A tryptophan sits on the surface of thioredoxin, just ahead of the two active-site cysteines with which this small protein reduces disulfides. That ring and its surroundings are the site we are looking at, and our binder is a 72-residue minibinder.

Here is the target: MSNVRKVSTLTELTEIMNNNDRVVVDLAAPSWCVPCQRLAPHFAKASEKSDAAFVEIDIENADQQILDTYPTQSVPTVLYFQKGAETATLKARTSVALLKEIGE

And here is the starting binder: GPPSKRSKRKRIIRKLKKKMDRIMRKIERWKERRKRKGKGSSSEDDDDEEVDEILARLGSVRADDDDDALLD

The predicted pose of the binder on its target:
Amino acid sequence: MSNVRKVSTLTELTEIMNNNDRVVVDLAAPSWCVPCQRLAPHFAKASEKSDAAFVEIDIENADQQILDTYPTQSVPTVLYFQKGAETATLKARTSVALLKEIGE
Amino acid sequence: GPPSKRSKRKRIIRKLKKKMDRIMRKIERWKERRKRKGKGSSSEDDDDEEVDEILARLGSVRADDDDDALLD
């Protein structure tokens, strides 16, 4: 079962960051972005095999504070946070590779 | 006054969406050219698998990328 949390506000994201030591964020456009759509099932599978929080943000629905805080020129963009600080942009697009990049 | 940051962010999203459309149109044209050249291994299922591999290699849509290299 998927443990992906879908958020649209910076307030929601901040609460997740405060309650989880490791957070993986998928900044995506699921309604039209084909690479985003291909990533989504791998992201969901990775979420089931890790105790990190996995978060999807749809940039079409994200509030302005998210867009200002995480301005992206590409989708999907996968960001890794440790103790509330962004520590990496992940390049992996499969569940196995994602888990490997976050040290699982 | 000057355009707001909200307007600039929506413009970036619009550019990304147009880029995705352009990439998909290039892939469709590439599929049509392969059919016209009579490649012996091409069927609709084989073309779909090859497109899936191209899109998997893409990894992301970028507003400032040259997408011509995707199909080389």
């Amino acid at each position: 079962m998927s443990n992906v949390r879908k958020v649209s506000t910076l307030t929601e994201l901040t609460e997740i960051m405060n309650n989880n030591d490791r957070v993986v964020v998928d900044l995506a456009a699921p309604s039209w972005c084909v690479p985003c759509q291909r990533l989504a099932p791998h992201f969901a599978k990775a979420s089931e095999k890790s105790d990190a929080a996995f978060v999807e943000i749809d940039i079409e629905n994200a509030d302005q504070q998210i867009l200002d805080t995480y301005p992206t020129q590409s989708v999907p963009t996968v960001l890794y946070f440790q103790k509330g600080a962004e520590t990496a942009t992940l390049k992996a697009r499969t569940s196995v590779a994602l888990l490997k990049e976050i040290g699982e | 006054g000057p355009p707001s940051k909200r307007s600039k962010r929506k413009r970036i999203i619009r550019k990304l969406k147009k880029k995705m459309d352009r990439i998909m149109r290039k892939i469709e044209r590439w599929k049509e050219r392969r059919k016209r050249k009579g490649k012996g291994s091409s069927s609709e299922d084989d073309d779909d698998e090859e497109v899936d591999e191209i899109l998997a290699r893409l990894g992301s849509v970028r507003a400032d990328d040259d997408d011509d290299a995707l199909l080389d």

Every structure and every change in binding you will see comes from computation, with nothing measured in the lab.

At the outset, the binder's first helix lays L16, K17 and M20 against that tryptophan, target W32, while I13 rests on target I59. From the second helix, L55 touches target V34 and D52 forms a salt bridge with target R38. A loop then runs along target Q73 to V75, pairing backbone with backbone. A script picks the substitutions, always in the binder, and each candidate is built on the running best and compared with it.

We begin with S60R + R62E, which yields a far looser predicted binder. Binder S60 only grazes the target around P35, P76 and R93, while R62 lies against target S74. Afterward, the model cannot place the binder reliably. An arginine may be crowded near target R93, but the charge reversal at binder position 62 could matter too.

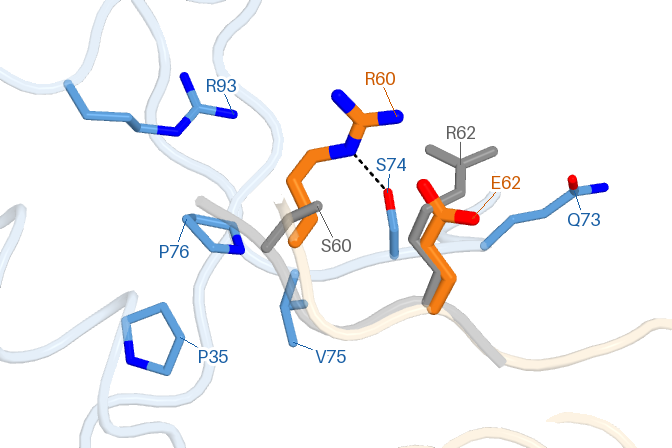
S60R + R62E near target P35, S74, P76 and R93, with old side chains in gray, new ones in orange and target residues in blue. These views use one predicted model apiece and draw its polar contacts as dashes; only those that persist from model to model count as bonds in the text.

If you make K5H + L55N, predicted binding drops steeply. Binder position 55 leaves target V34 for R38, and position 5, already at the fringe, brushes only target Q64. Replacing a leucine with a polar amide plausibly spoils a hydrophobic contact, though the histidine may share the blame.

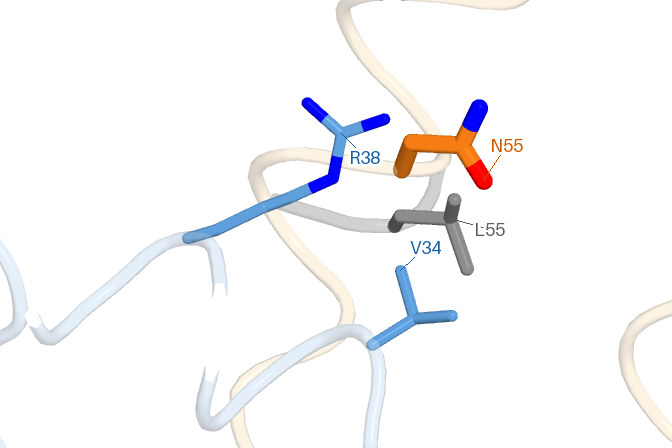
L55N with target V34 and R38.

Introduced together, R9I + I13S are a setback for predicted binding. Binder position 9 still touches target L67, but without its positive charge. Position 13 trades its packing on target I59 for a hydrogen bond to target E60, and an exposed hydrogen bond may be poor payment for buried hydrocarbon.

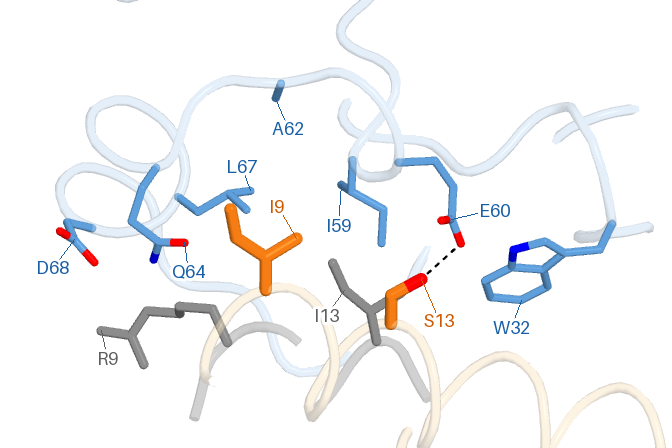
R9I + I13S with target I59, E60, L67 and D68.

I12T + E49A renders the binder more potent in the prediction. Binder position 12 skims target T72 and Q73 both before and after, and position 49 has no lasting contact. Elsewhere, binder M24 settles onto target V34. The helix may sit a little differently, but we cannot say which substitution is responsible. Both go into the running best.

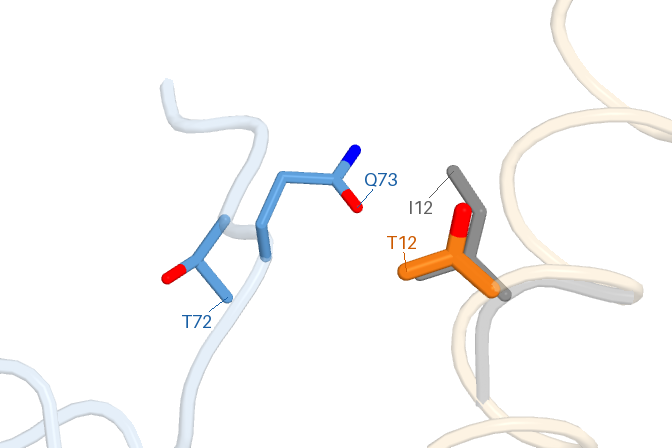
I12T with target T72 and Q73.

With L16W + A63R, the binder likely ranks far below the running best. The new tryptophan keeps the leucine's contacts with target W32, Q73 and V75 and adds I59 and S74. The arginine keeps the backbone pairing with target Q73 and adds packing and a hydrogen bond there. Yet binder K5, R6 and R9 lose contacts with target D68, Q64 and L67, respectively. Extra bulk may lever the start of the helix away, so local gains can mislead you.

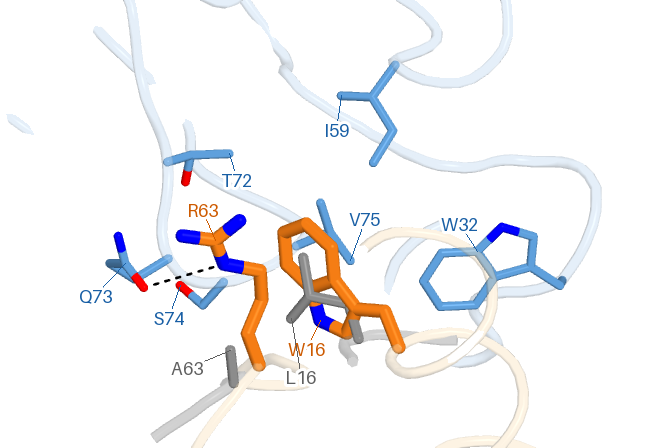
L16W + A63R with target W32, I59, Q73, S74 and V75.

K17M + S60R yields a much weaker binder in the model. The methionine lies on target W32 as the lysine did, and the arginine makes only glancing contacts, no longer with target R93. The contacts explain little, although S60R has now appeared in two large losses.

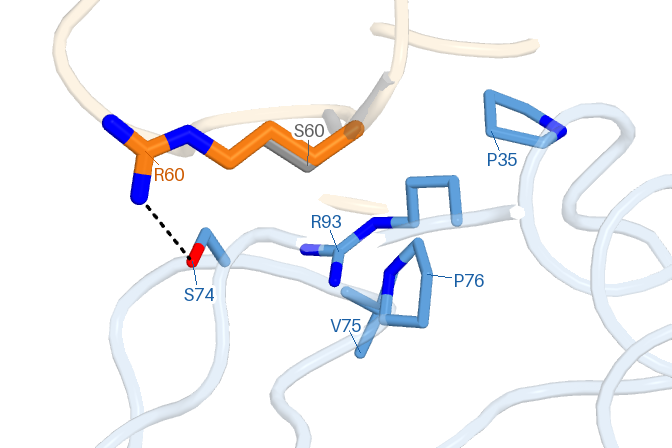
S60R with target P35, S74, V75, P76 and R93.

Make R9L + I13F, and expected binding falls a long way. In the running best, binder R9 forms a salt bridge with target D68, hydrogen-bonds to the backbone of L67 and packs against L67 and P71. Leucine retains only the L67 packing. The phenylalanine reaches target I59 and L67, and binder S60 gains hydrogen bonds to target P76 and R93, but these apparently cannot make up for the arginine's polar anchoring.

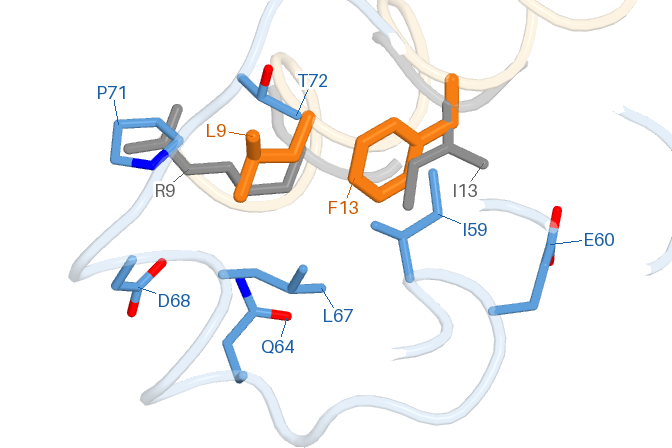
R9L + I13F with target I59, L67, D68 and P71.

I13S + S60V is a severe setback for predicted binding, leaving no dependable docked arrangement. Serine is probably too small to cover target I59 as binder I13 does, and a branched valine may fit badly where binder S60 lies near target P76. We cannot separate the two effects.

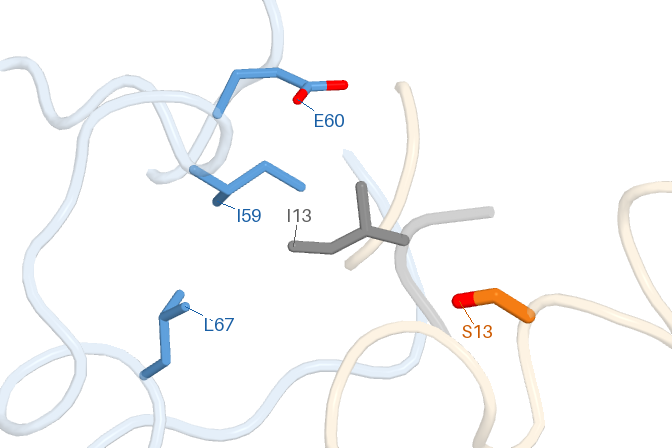
I13S with target I59, E60 and L67, the variant overlaid on the earlier design's pose.

G59P + D65G raises the binder's predicted potency. Binder position 59 keeps its backbone hydrogen bond to target R93, position 65 stays out of steady contact, and M24 actually leaves target V34. So the contacts don't account for the gain. Proline may hold the loop in a suitable shape, or removing an aspartate may help. We carry both forward.

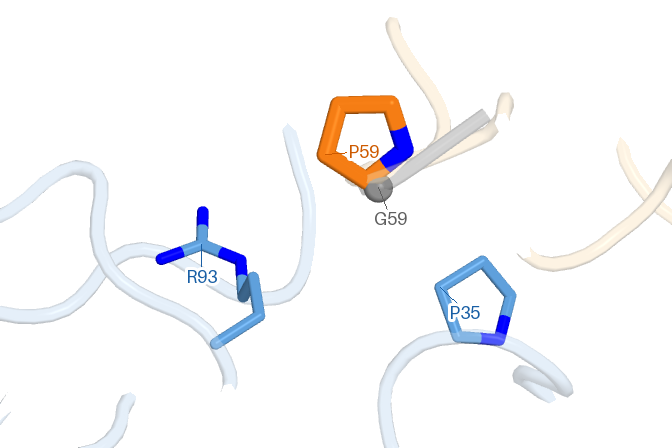
G59P with target P35 and R93.

With P3L + K35R, the binder likely ranks alongside the running best. Neither binder position engages the target steadily, before or after, which fits the lack of effect.

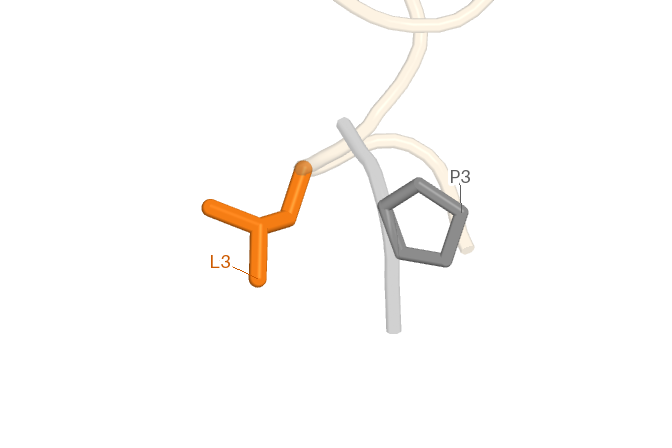
P3L, with the old binder overlaid on the new pose and no target residue near enough to draw.

D45E + R62T yields a binder predicted to match the running best. Binder position 45 is off the interface, and threonine lies against target S74 just as arginine did, though binder L16 slips off that serine. This contact seems not to need a long, charged side chain. The running best stands.

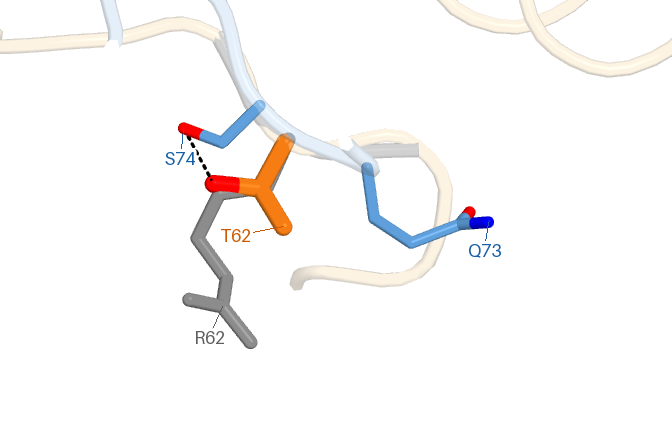
R62T with target Q73 and S74.

If you make L58A + R62Q, computed binding goes down sharply. The glutamine still meets target S74, and binder P59 gains packing on target R93, but the alanine cannot reach target P35 as the leucine did. Losing that cover on the proline ring is the likelier cause.

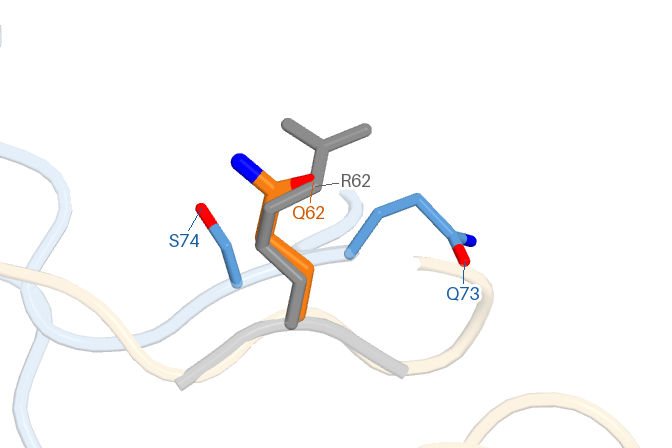
R62Q with target Q73 and S74.

D48E + R62T is a neutral change for predicted binding. Binder position 48 makes no steady contact, and threonine again rests on target S74. Binder R9 picks up target P71 and M24 picks up V34, while L16 loses S74, all to no evident effect.

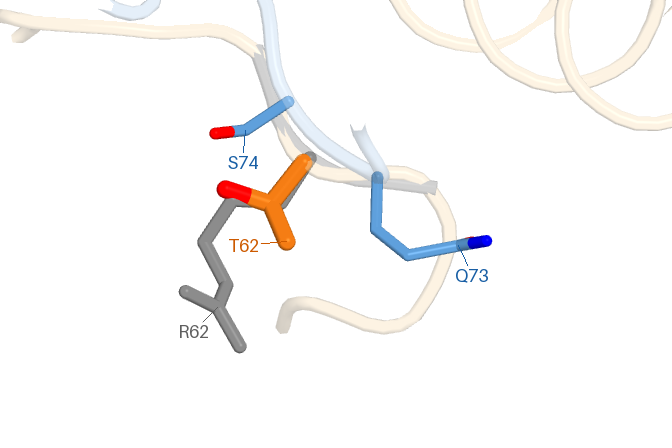
R62T beside target Q73 and S74.

K5H + M20V leaves the binder far less potent, as modelled. Binder M20 stretches across target W32, C33, V34 and P35, whereas the shorter valine reaches only W32. The histidine gives up the lysine's packing on target D68, and binder L58 comes off P35. Binder M24, D52 and P59 gain packing, but I suspect the uncovered active-site patch outweighs it, with K5H possibly adding to the loss.

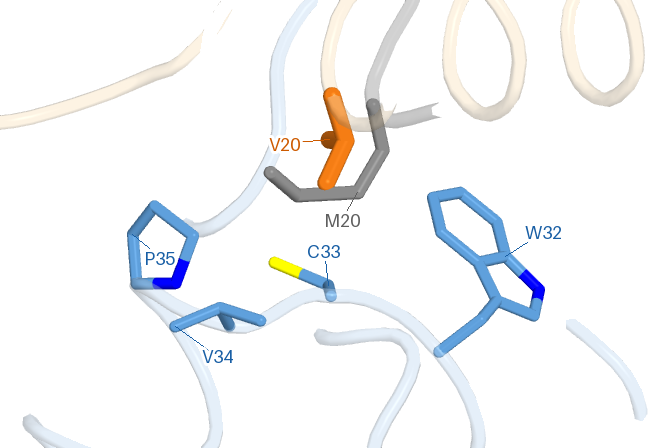
M20V with target W32, C33, V34 and P35.

With K39L + R62T, the binder is expected to rank level with the running best. Binder position 39 sits in a loop with no steady hold on the target, and the threonine preserves the contact with target S74.

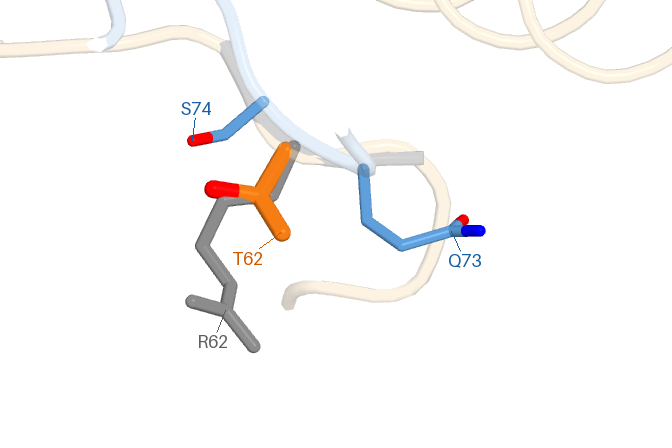
R62T next to target Q73 and S74.

K10R + R62T yields an equivalent binder in the prediction. The new arginine just brushes target I59, E60 and L67, binder R9 adds packing on target P71, and threonine stays on target S74. Such light additions seem to buy nothing.

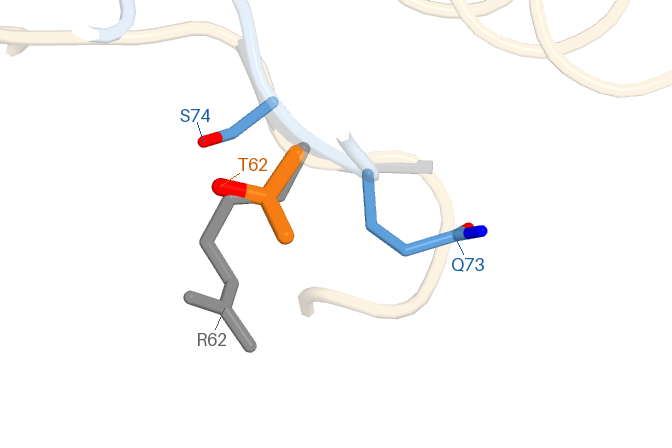
R62T alongside target Q73 and S74.

Make R6E + D52I, and predicted binding plunges, with no trustworthy placement of the binder. Isoleucine cannot form the salt bridge that binder D52 makes with target R38. Meanwhile binder position 6, which lay on target Q64, turns negative near target D68. Either change could upset the pairing of charges.

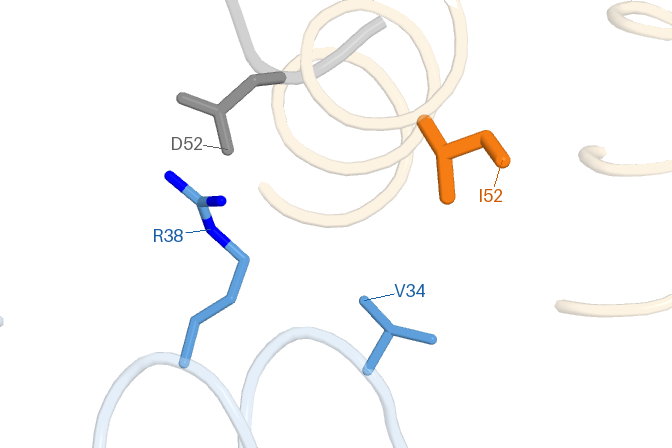
D52I with target V34 and R38, the variant overlaid on the earlier design's pose.

S41G + R62T makes no real difference to modelled binding. Binder position 41 is a loop residue without a stable target partner, and position 62 keeps its place on target S74.

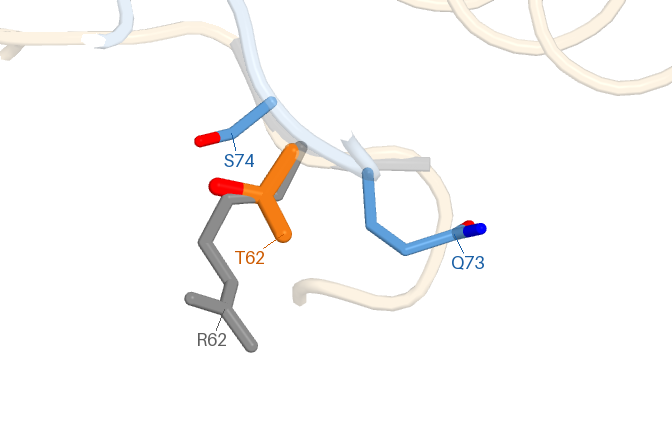
R62T shown with target Q73 and S74.

D47L + R62T renders the binder more potent, by the prediction. This time the threonine hydrogen-bonds to target S74 as well as packing on it, and binder M24 returns to target V34. Position 47 has no steady contact in either form. Since R62T is neutral with its other partners, the gain probably depends on D47L, alone or in combination, perhaps through a change in the acidic second helix. Both are kept.

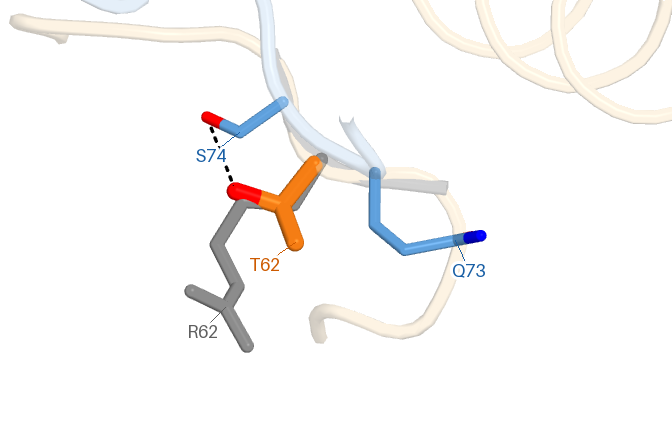
R62T and target residues Q73 and S74.

That candidate is the best overall. It carries I12T + D47L + E49A + G59P + R62T + D65G, has a confidently modelled interface, and is predicted to bind far better than the starting design.

Here is its sequence: GPPSKRSKRKRTIRKLKKKMDRIMRKIERWKERRKRKGKGSSSEDDLDAEVDEILARLPSVTADGDDDALLD

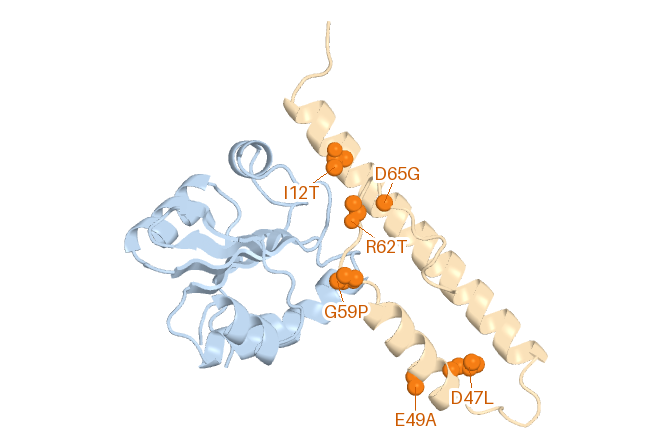
The whole final complex, with the target in pale blue, the binder in pale orange and side chains that differ from the start as orange spheres.

So what does thioredoxin want from a binder? Bearing in mind that the substitutions came in pairs, the predictions favor well-fitted hydrophobic side chains in the middle: a long methionine at binder position 20 across target W32 to P35, leucine at 16 on W32, isoleucine at 13 on I59, and leucines at 55 and 58 on V34 and P35. At the edges, they favor complementary charges, with binder R9, backed by K5 and R6, facing target Q64 to D68, and binder D52 facing target R38.

In the binder's loop, they favor keeping the backbone pairing of V61 and A63 with target V75 and Q73, along with a small serine at 60. Proline suits position 59, and either threonine or arginine serves at 62. Each gain also includes removing an acidic binder residue outside the interface, a suggestive pattern that is never tested alone.

What the predictions disfavor is shrinking the hydrophobic contacts or making them polar, stripping the edge charges, and adding bulk at binder positions 13, 16, 60 or 63, even when the larger side chain touches more of the target.